A binder for this site on the AbiEi antitoxin C-terminal domain-containing protein of Rhodococcus sp. NCIMB 12038 faces a mixed surface: aromatic and aliphatic side chains lie among charged groups, beside a short strand rich in hydroxyls. The binder here is a 126-residue nanobody, numbered sequentially along its chain. All structures and outcomes below are computed predictions, untested by experiment.

Target sequence: MLPTVYSLEEPDTYDRCAAVSAWRPAAVLSRRTAAWLYGWLPEPTVVEATIPRGHRVTPPDWLRLYRRDLAPHSVSTVTLLPAVSPAQALFDCAVVMPERDVASLVDAELNRSVEPDEFRDLCLTHRGRHGTPTAQRLLRHASLRGVGTRARTRPRAQPSRIRTRAQPADEIIAAVRKRRRSRRPK

Starting nanobody: QVQLQESGGGLVQAGGSLRLSCAASGSTSKIIITGWYRQAPGKEREFVAGIYRWGFINYADSVKGRFTISRDNAKNTVYLQMNSLKPEDTAVYYCAVLLRPVAGGPPPPPEDMDYWGQGTQVTVSS

A model of the two together, with the target as the first chain:
């Protein structure tokens, strides 16, 4: 469905993510898809991405597009693919997932891969929007547990496991297009 | 689960060439990055060259223009052609693969890689 970005021999989820980035350079992998890219959640069945408000597009049934404006600091890169930052990804999960399912994720990643102040700033920036009270509640709950447990030295998130420095999106797109053109018939 | 087998190391005079091979078996369709790393005596393991599933290639500055990474998908094998070798290229060379996405730009640090080969010695005499 996405034009010319990939040639199919049973694409996996990473192939589909790369195709989205090649098809729409402004698209930013988001929500559960971004959480999967960070290693927090199992492989999603639907790729989720954010695009700027603008032209209408009709995505294929395996791709869900969300039209929203992302702050520049909420955009990062995972393995050459544009994706929302860890803080934005965790906030998205807290907004869209049932609280029971996401509470342990928030506990595990806050103060590890996600700075609490960044998560709090997202709650403040999105005040009054659907799901933000749940995210705020989860932040408070994790902070109370963190305070009690922090008296027992918890390891900080390891920076080397999350890297935000990345190749420009156009290099990713060129590599995807080059692979397609270099494919040989059986 | 991926198994990696390096080959092609050896002793060569400065200015010479070697070609390393990394043959992969197992869940090879999940590989996102294949990389060559090296470790000289008394030094930390360092990145040499990498190839991404989509064909993006990256080199350490110290080897650019002398080393070439390539891939044969039919054989699940990645090659490192090493030309104009210098004594400072002497090290154990390791092949490594990453099967899942990780944040950060190239190159992946050694601690992010999922599976490693056993290594092959390259010795460059002056």
């Amino acid at each position: 469905m996405l034009p010319t970005v990939y040639s199919l021999e049973e694409p996996d989820t990473y192939d589909r993510c790369a195709a989205v980035s090649a098809w729409r350079p402004a698209a930013v992998l988001s929500r559960r898809t971004a959480a999967w890219l960070y290693g927090w959640l199992p492989e999603p069945t639907v790729v989720e991405a954010t695009i700027p408000r603008g032209h209408r597009v009709t995505p294929p049934d395996w791709l869900r597009l969300y039209r929203r404006d992302l702050a520049p600091h909420s955009v990062s890169t995972v393995t050459l693919l544009p994706a929302v930052s860890p803080a934005q990804a965790l906030f998205d999960c807290a907004v869209v997932m049932p609280e029971r399912d996401v509470a342990s994720l928030v506990d595990a990643e806050l103060n590890r891969s996600v700075e609490p102040d960044e998560f709090r700033d997202l709650c403040l920036t999105h005040r009054g929007r659907h799901g933000t009270p749940t995210a705020q509640r989860l932040l408070r709950h994790a902070s109370l547990r963190g305070v009690g447990t922090r008296a027992r030295t918890r390891p900080r998130a390891q920076p080397s496991r999350i890297r935000t420095r990345a190749q420009p999106a156009d290099e990713i797109i060129a590599a995807v297009r080059k692979r397609r053109r270099s494919r040989r018939p059986k | 689960q991926v198994q990696l087998q390096e080959s092609g190391g050896g002793l060569v005079q400065a200015g010479g060439s070697l070609r390393l091979s990394c043959a992969a078996s197992g869940s090879t369709s999940k590989i996102i990055i294949t990389g060559w790393y090296r470790q000289a005596p008394g030094k930390e393991r360092e990145f040499v060259a990498g190839i991404y599933r989509w064909g993006f290639i990256n080199y350490a500055d110290s080897v650019k223009g002398r080393f070439t990474i390539s891939r044969d998908n039919a054989k699940n094998t990645v090659y490192l052609q090493m030309n104009s070798l210098k004594p400072e290229d002497t090290a154990v060379y390791y092949c490594a693969v990453l099967l899942r996405p990780v944040a950060g730009g190239p190159p992946p640090p050694p601690e992010d890689m999922d599976y490693w080969g056993q290594g092959t010695q390259v010795t460059v005499s002056s």

In the starting model, CDR1 rests Ile32 on target Tyr14. CDR2 pairs Arg53 with target Asp12 and Asp15 and sets aromatic rings nearby, while CDR3 reaches target Trp36, Leu37, Tyr38, Thr79 and Leu80. Each variant is made from, and compared with, the best design so far, called the incumbent.

The sequence containing G104E is predicted to bind more loosely. In CDR3, Gly104 only grazes target Thr77, Thr79 and Arg163, and with glutamate the complex cannot be modeled reliably. The loop may need glycine's small size or flexibility.

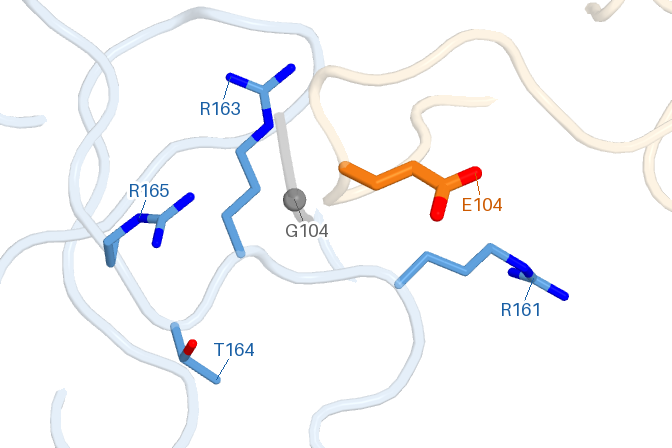
G104E near target Arg161, Arg163 and Arg165, with the old side chain gray, the new one orange and target residues blue. These views use one predicted model apiece and draw its polar contacts as dashes; the text counts only contacts that most of the models share.

With V102P, A103G and D112E together, engagement with the target likely fades. No dependable pose emerges. Binder Val102 hydrogen-bonds through its backbone to target Thr79, Ala103 lies against target Tyr38 and Ile162, and Asp112 is peripheral. Proline lacks an amide hydrogen and glycine a side chain, so either could be responsible.

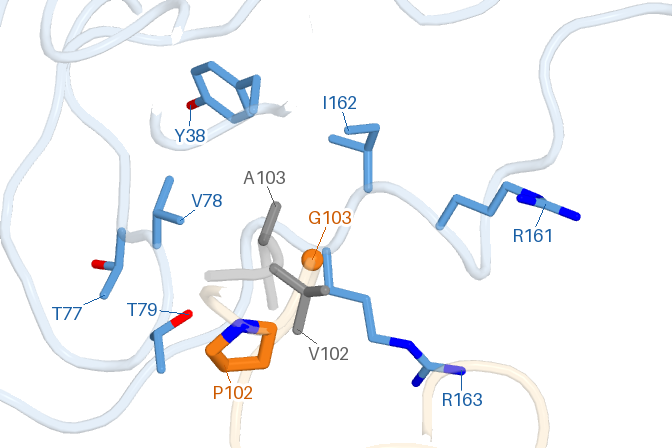
V102P and A103G overlaid on the incumbent's pose, near target Tyr38 and Thr79.

Setting R53P, F56S and A103H against the incumbent gives the predicted advantage to the incumbent. The variant's placement is uncertain. It removes Arg53's salt bridges and the ring that Phe56 lays on target Leu80, while enlarging residue 103, and these effects cannot be separated.

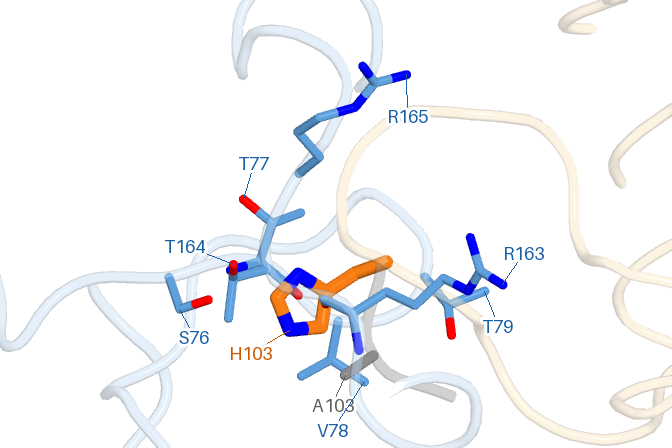
A103H overlaid on the incumbent's pose, near target Ser76, Thr77 and Thr79.

Modeled next is A103W, and it appears to enhance binding. Where alanine meets target Tyr38 and Ile162, tryptophan covers Tyr38, Pro86, Arg156 and Ala157 and hydrogen-bonds to Ser76. The indole plausibly suits a recess that a methyl group leaves unfilled. As the pose shifts, binder Gly104 gains a backbone hydrogen bond with target Thr77, Ile33 reaches target Thr79 and Phe56 reaches target Glu171. This variant becomes the incumbent.

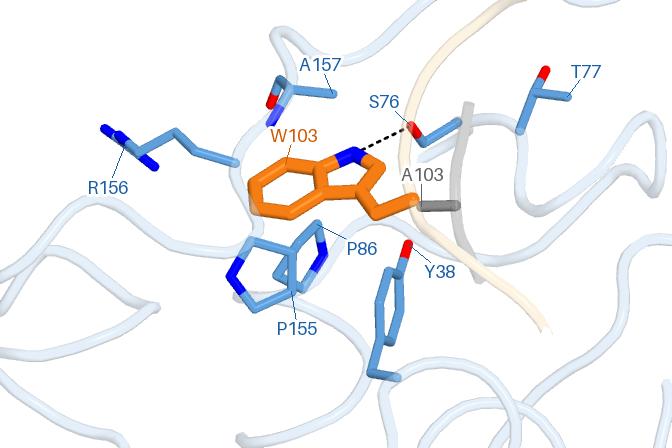
A103W among target Tyr38, Ser76, Pro86 and Arg156.

The sequence containing Y52F, P101A and G105R is expected to bind far more loosely. It has no reliable pose. Binder Tyr52, which lies on target Thr79 and Leu80, loses its hydroxyl; Pro101, on target Trp36 and Leu37, loses its ring; and the previously uninvolved position 105 gains a charge. None can be blamed individually.

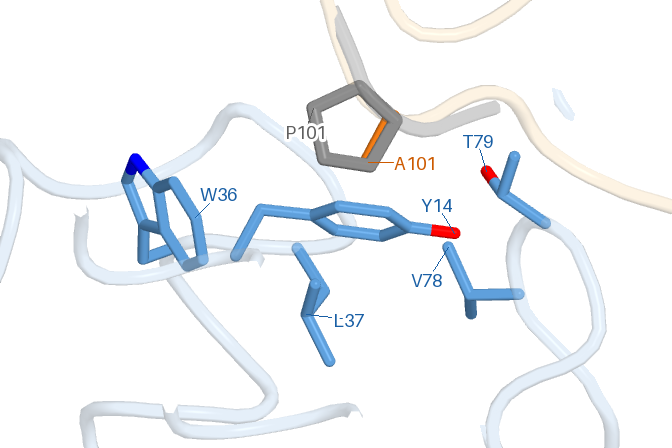
P101A overlaid on the incumbent's pose, near target Trp36 and Leu37.

The R53L, F56I and G105S variant's engagement likely fades sharply. Again the geometry is unresolved. Leucine cannot pair with target Asp12 and Asp15, and isoleucine may fit poorly where phenylalanine meets target Leu80 and Glu171, though the serine could also contribute.

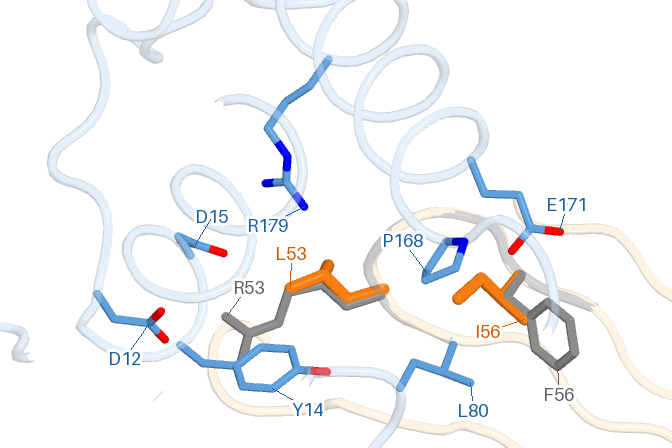
R53L and F56I overlaid on the incumbent's pose, near target Asp12, Asp15 and Leu80.

Between D112S and the incumbent, the predicted result is roughly a tie. Neither aspartate nor serine holds a persistent target contact at this CDR3 position, which may explain the indifference. Asp112 stays.

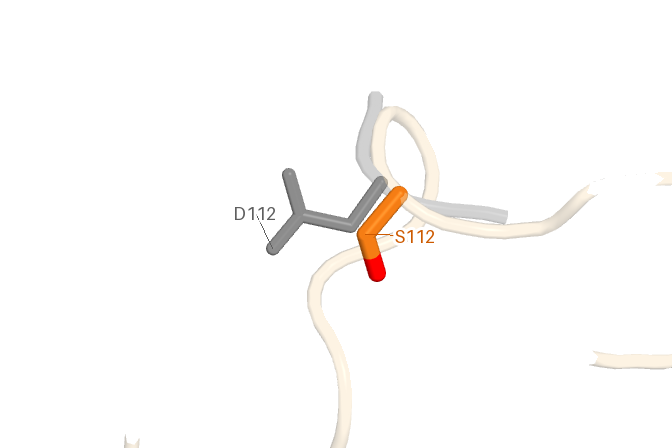
D112S, with no target residue close enough to draw.

The model for G105E suggests enhanced binding. Neither glycine nor glutamate contacts the target steadily, so the contacts do not explain the gain. Nearby target arginines may favor a negative charge, but that is conjecture. Glu105 is carried forward.

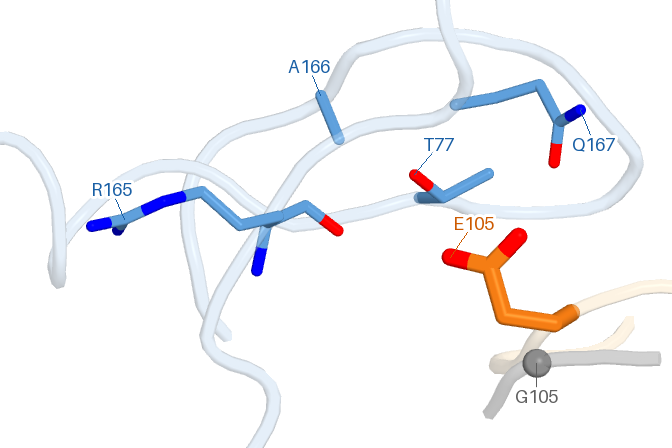
G105E near target Thr77, Arg165 and Gln167.

The sequence containing P106A is computed to bind more loosely. In CDR3, Pro106 rests on target Leu80, whereas alanine merely brushes target Thr164. The pose moves, bringing binder Trp54 onto target Thr79. Proline probably supplies both nonpolar surface and loop rigidity.

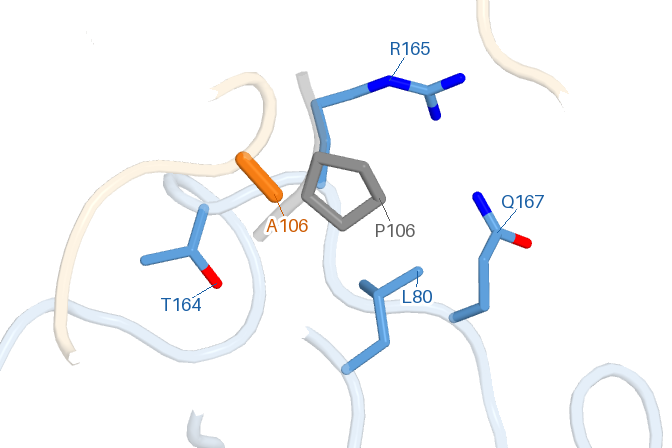
P106A near target Leu80 and Thr164.

With F56L, G104W and E105T, engagement likely fades greatly. No convincing complex forms in the model. The variant replaces the ring on target Leu80, removes the new glutamate and puts a bulky residue where the binder's backbone meets target Thr77. Crowding there is one possible cause.

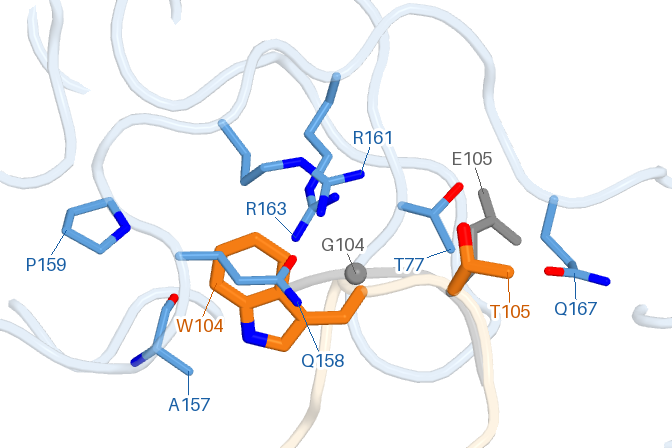
G104W and E105T overlaid on the incumbent's pose, near target Thr77, Ala157 and Pro159.

Comparing S29G, I33V and W54M with the incumbent gives a large predicted advantage to the variant. In CDR2, Trp54 lies on target Ala18 and Ala175, while methionine meets Tyr14, Ala18 and Arg179; its flexible chain may fit better between these helices. In CDR1, residue 29 loses a faint contact with target Asp12, and residue 33 nearly withdraws from target Thr79. Binder Glu105 now lies against target Thr77 and hydrogen-bonds to it. Credit cannot be divided, and all three substitutions enter the incumbent.

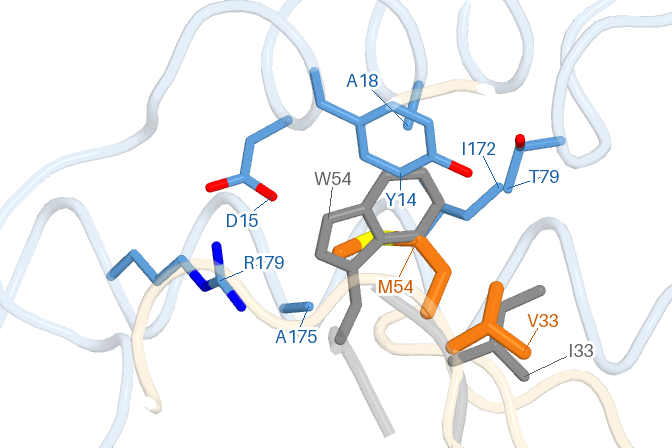
W54M and I33V with target Tyr14, Ala18, Thr79 and Arg179.

When G104T is modeled, it appears to impair binding severely. Glycine's backbone hydrogen bond with target Thr77 disappears, and threonine finds no steady partner. The pose shifts and binder Glu105 also leaves Thr77, despite new contacts with target Val78 and Leu81 elsewhere. Together with G104E, this suggests that a side chain here disturbs the loop's approach to the strand.

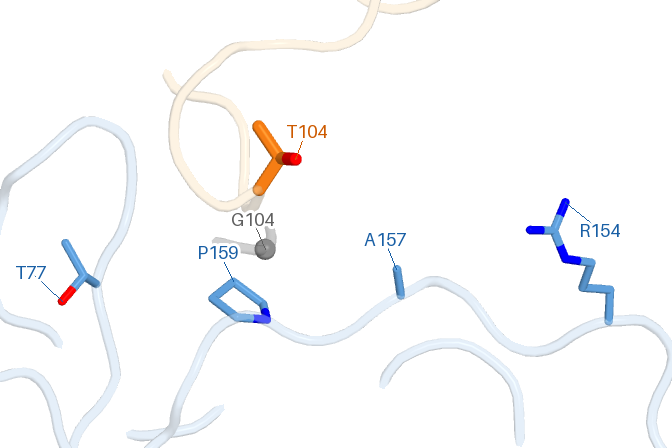
G104T near target Thr77, Arg154 and Pro159.

The sequence containing R53G is predicted to bind far more loosely. Arginine bridges target Asp12 and Asp15 and lies against Tyr14; glycine does neither. In the altered pose, binder Lys30 pairs with Asp15, but Pro101 trades target Trp36 for Tyr14. This single substitution supports reading Arg53 as an anchor that a neighboring lysine cannot replace.

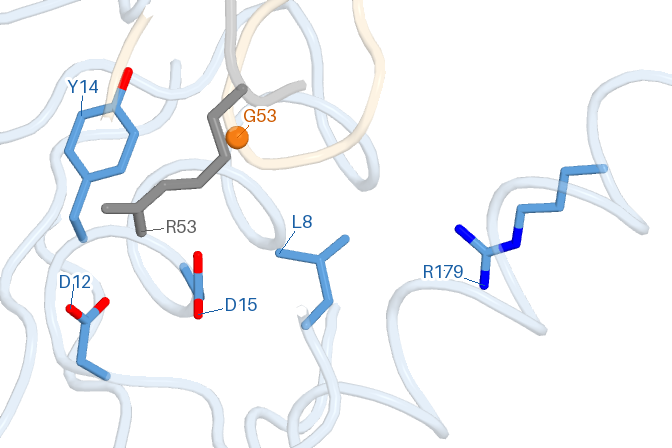
R53G near target Asp12, Tyr14 and Asp15.

The P101L variant's engagement likely fades markedly. Leucine keeps proline's contacts with target Trp36 and Leu37 and adds Tyr14. Yet the pose changes, binder Glu105 loses target Thr77, and binder Asp112 loses a salt bridge that the incumbent now makes with target Arg154. Extra local contact seems to come at the expense of the rest of CDR3.

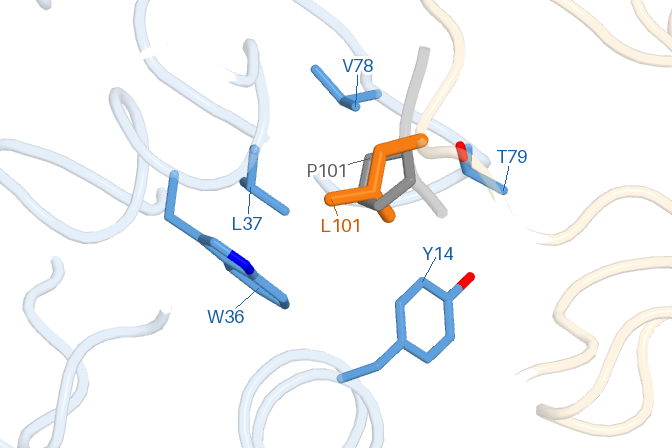
P101L against target Tyr14, Trp36 and Leu37.

For P101D against the incumbent, the predicted advantage lies heavily with the incumbent. The variant cannot be positioned with confidence. A carboxylate would be costly to bury against target Trp36 and Leu37, and, like leucine, aspartate lacks the ring that may set the loop's shape.

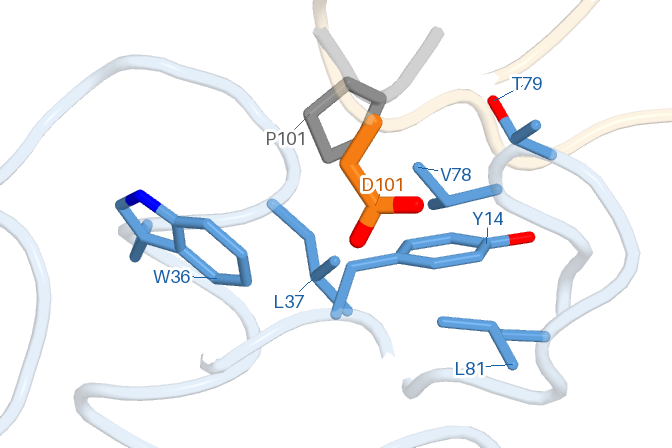
P101D overlaid on the incumbent's pose, near target Trp36 and Leu37.

Modeled together, Y52E, R53M and R100K appear to impair binding greatly. No trustworthy pose results. Glutamate replaces the ring on target Thr79 and Leu80 with a charge, and methionine forfeits the aspartate salt bridges, while binder Arg100 only skims Thr79. The CDR2 changes are the likelier causes, though neither is isolated.

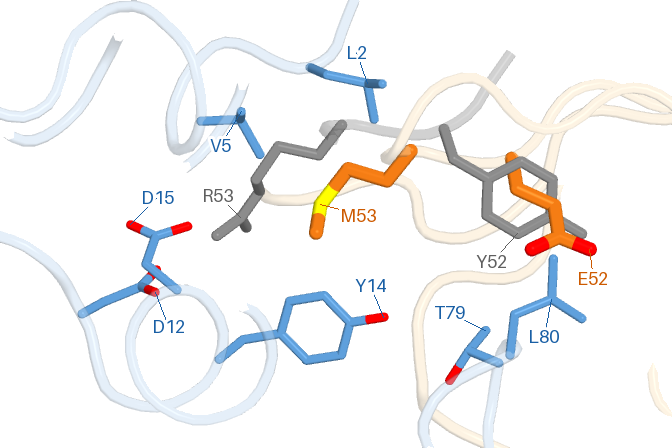
R53M and Y52E near target Asp12, Asp15, Thr79 and Leu80.

The sequence containing P106S is expected to bind more loosely. Serine retains little of proline's contact with target Leu80. As the pose moves, binder Trp103 gains target Val78, but Gly104 and Glu105 both release target Thr77. As with alanine, the loss suggests that the proline ring steadies the loop.

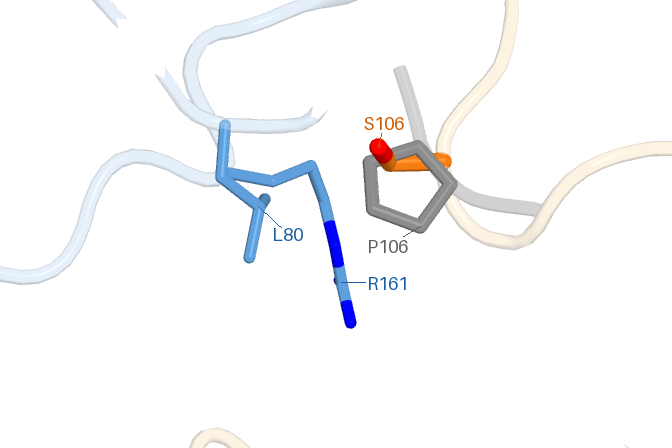
P106S near target Leu80 and Arg161.

The best design overall carries S29G, I33V, W54M, A103W and G105E. It is predicted to bind far better than the starting nanobody, with a confidently modeled interface.

Final sequence: QVQLQESGGGLVQAGGSLRLSCAASGSTGKIIVTGWYRQAPGKEREFVAGIYRMGFINYADSVKGRFTISRDNAKNTVYLQMNSLKPEDTAVYYCAVLLRPVWGEPPPPPEDMDYWGQGTQVTVSS

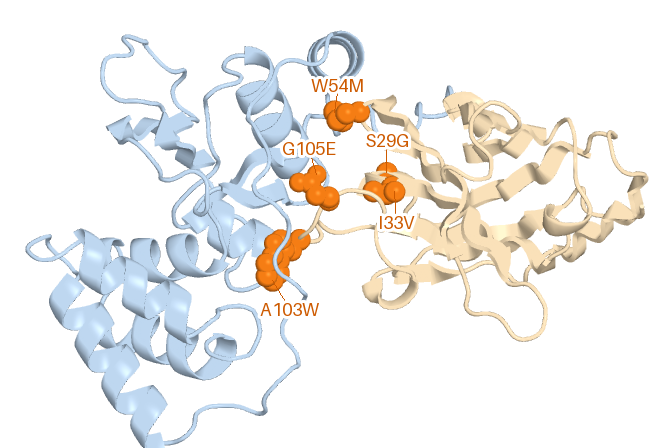
The final complex, target pale blue and binder pale orange, with side chains that differ from the start as orange spheres.

The predictions favor a CDR3 laid along the target's strand, with backbone hydrogen bonds from binder Val102 to target Thr79 and from Gly104 to target Thr77. Between them, tryptophan at 103 suits the recess bounded by target Tyr38, Ser76, Pro86 and Arg156. Prolines are preferred at binder positions 101 and 106, against target Trp36 and Leu37 and against Leu80 respectively. Glutamate is favored at 105, although its gain precedes any steady contact.

In CDR2, the models favor arginine at 53 for target Asp12 and Asp15. Methionine at 54 and aromatic rings at 52 and 56 provide nonpolar contact, as does Ile32 in CDR1, but none is tested alone. The changes to avoid, on these predictions, are adding a side chain at 104, removing the charge at 53 and replacing either contacting proline, even with a residue that touches more of the target.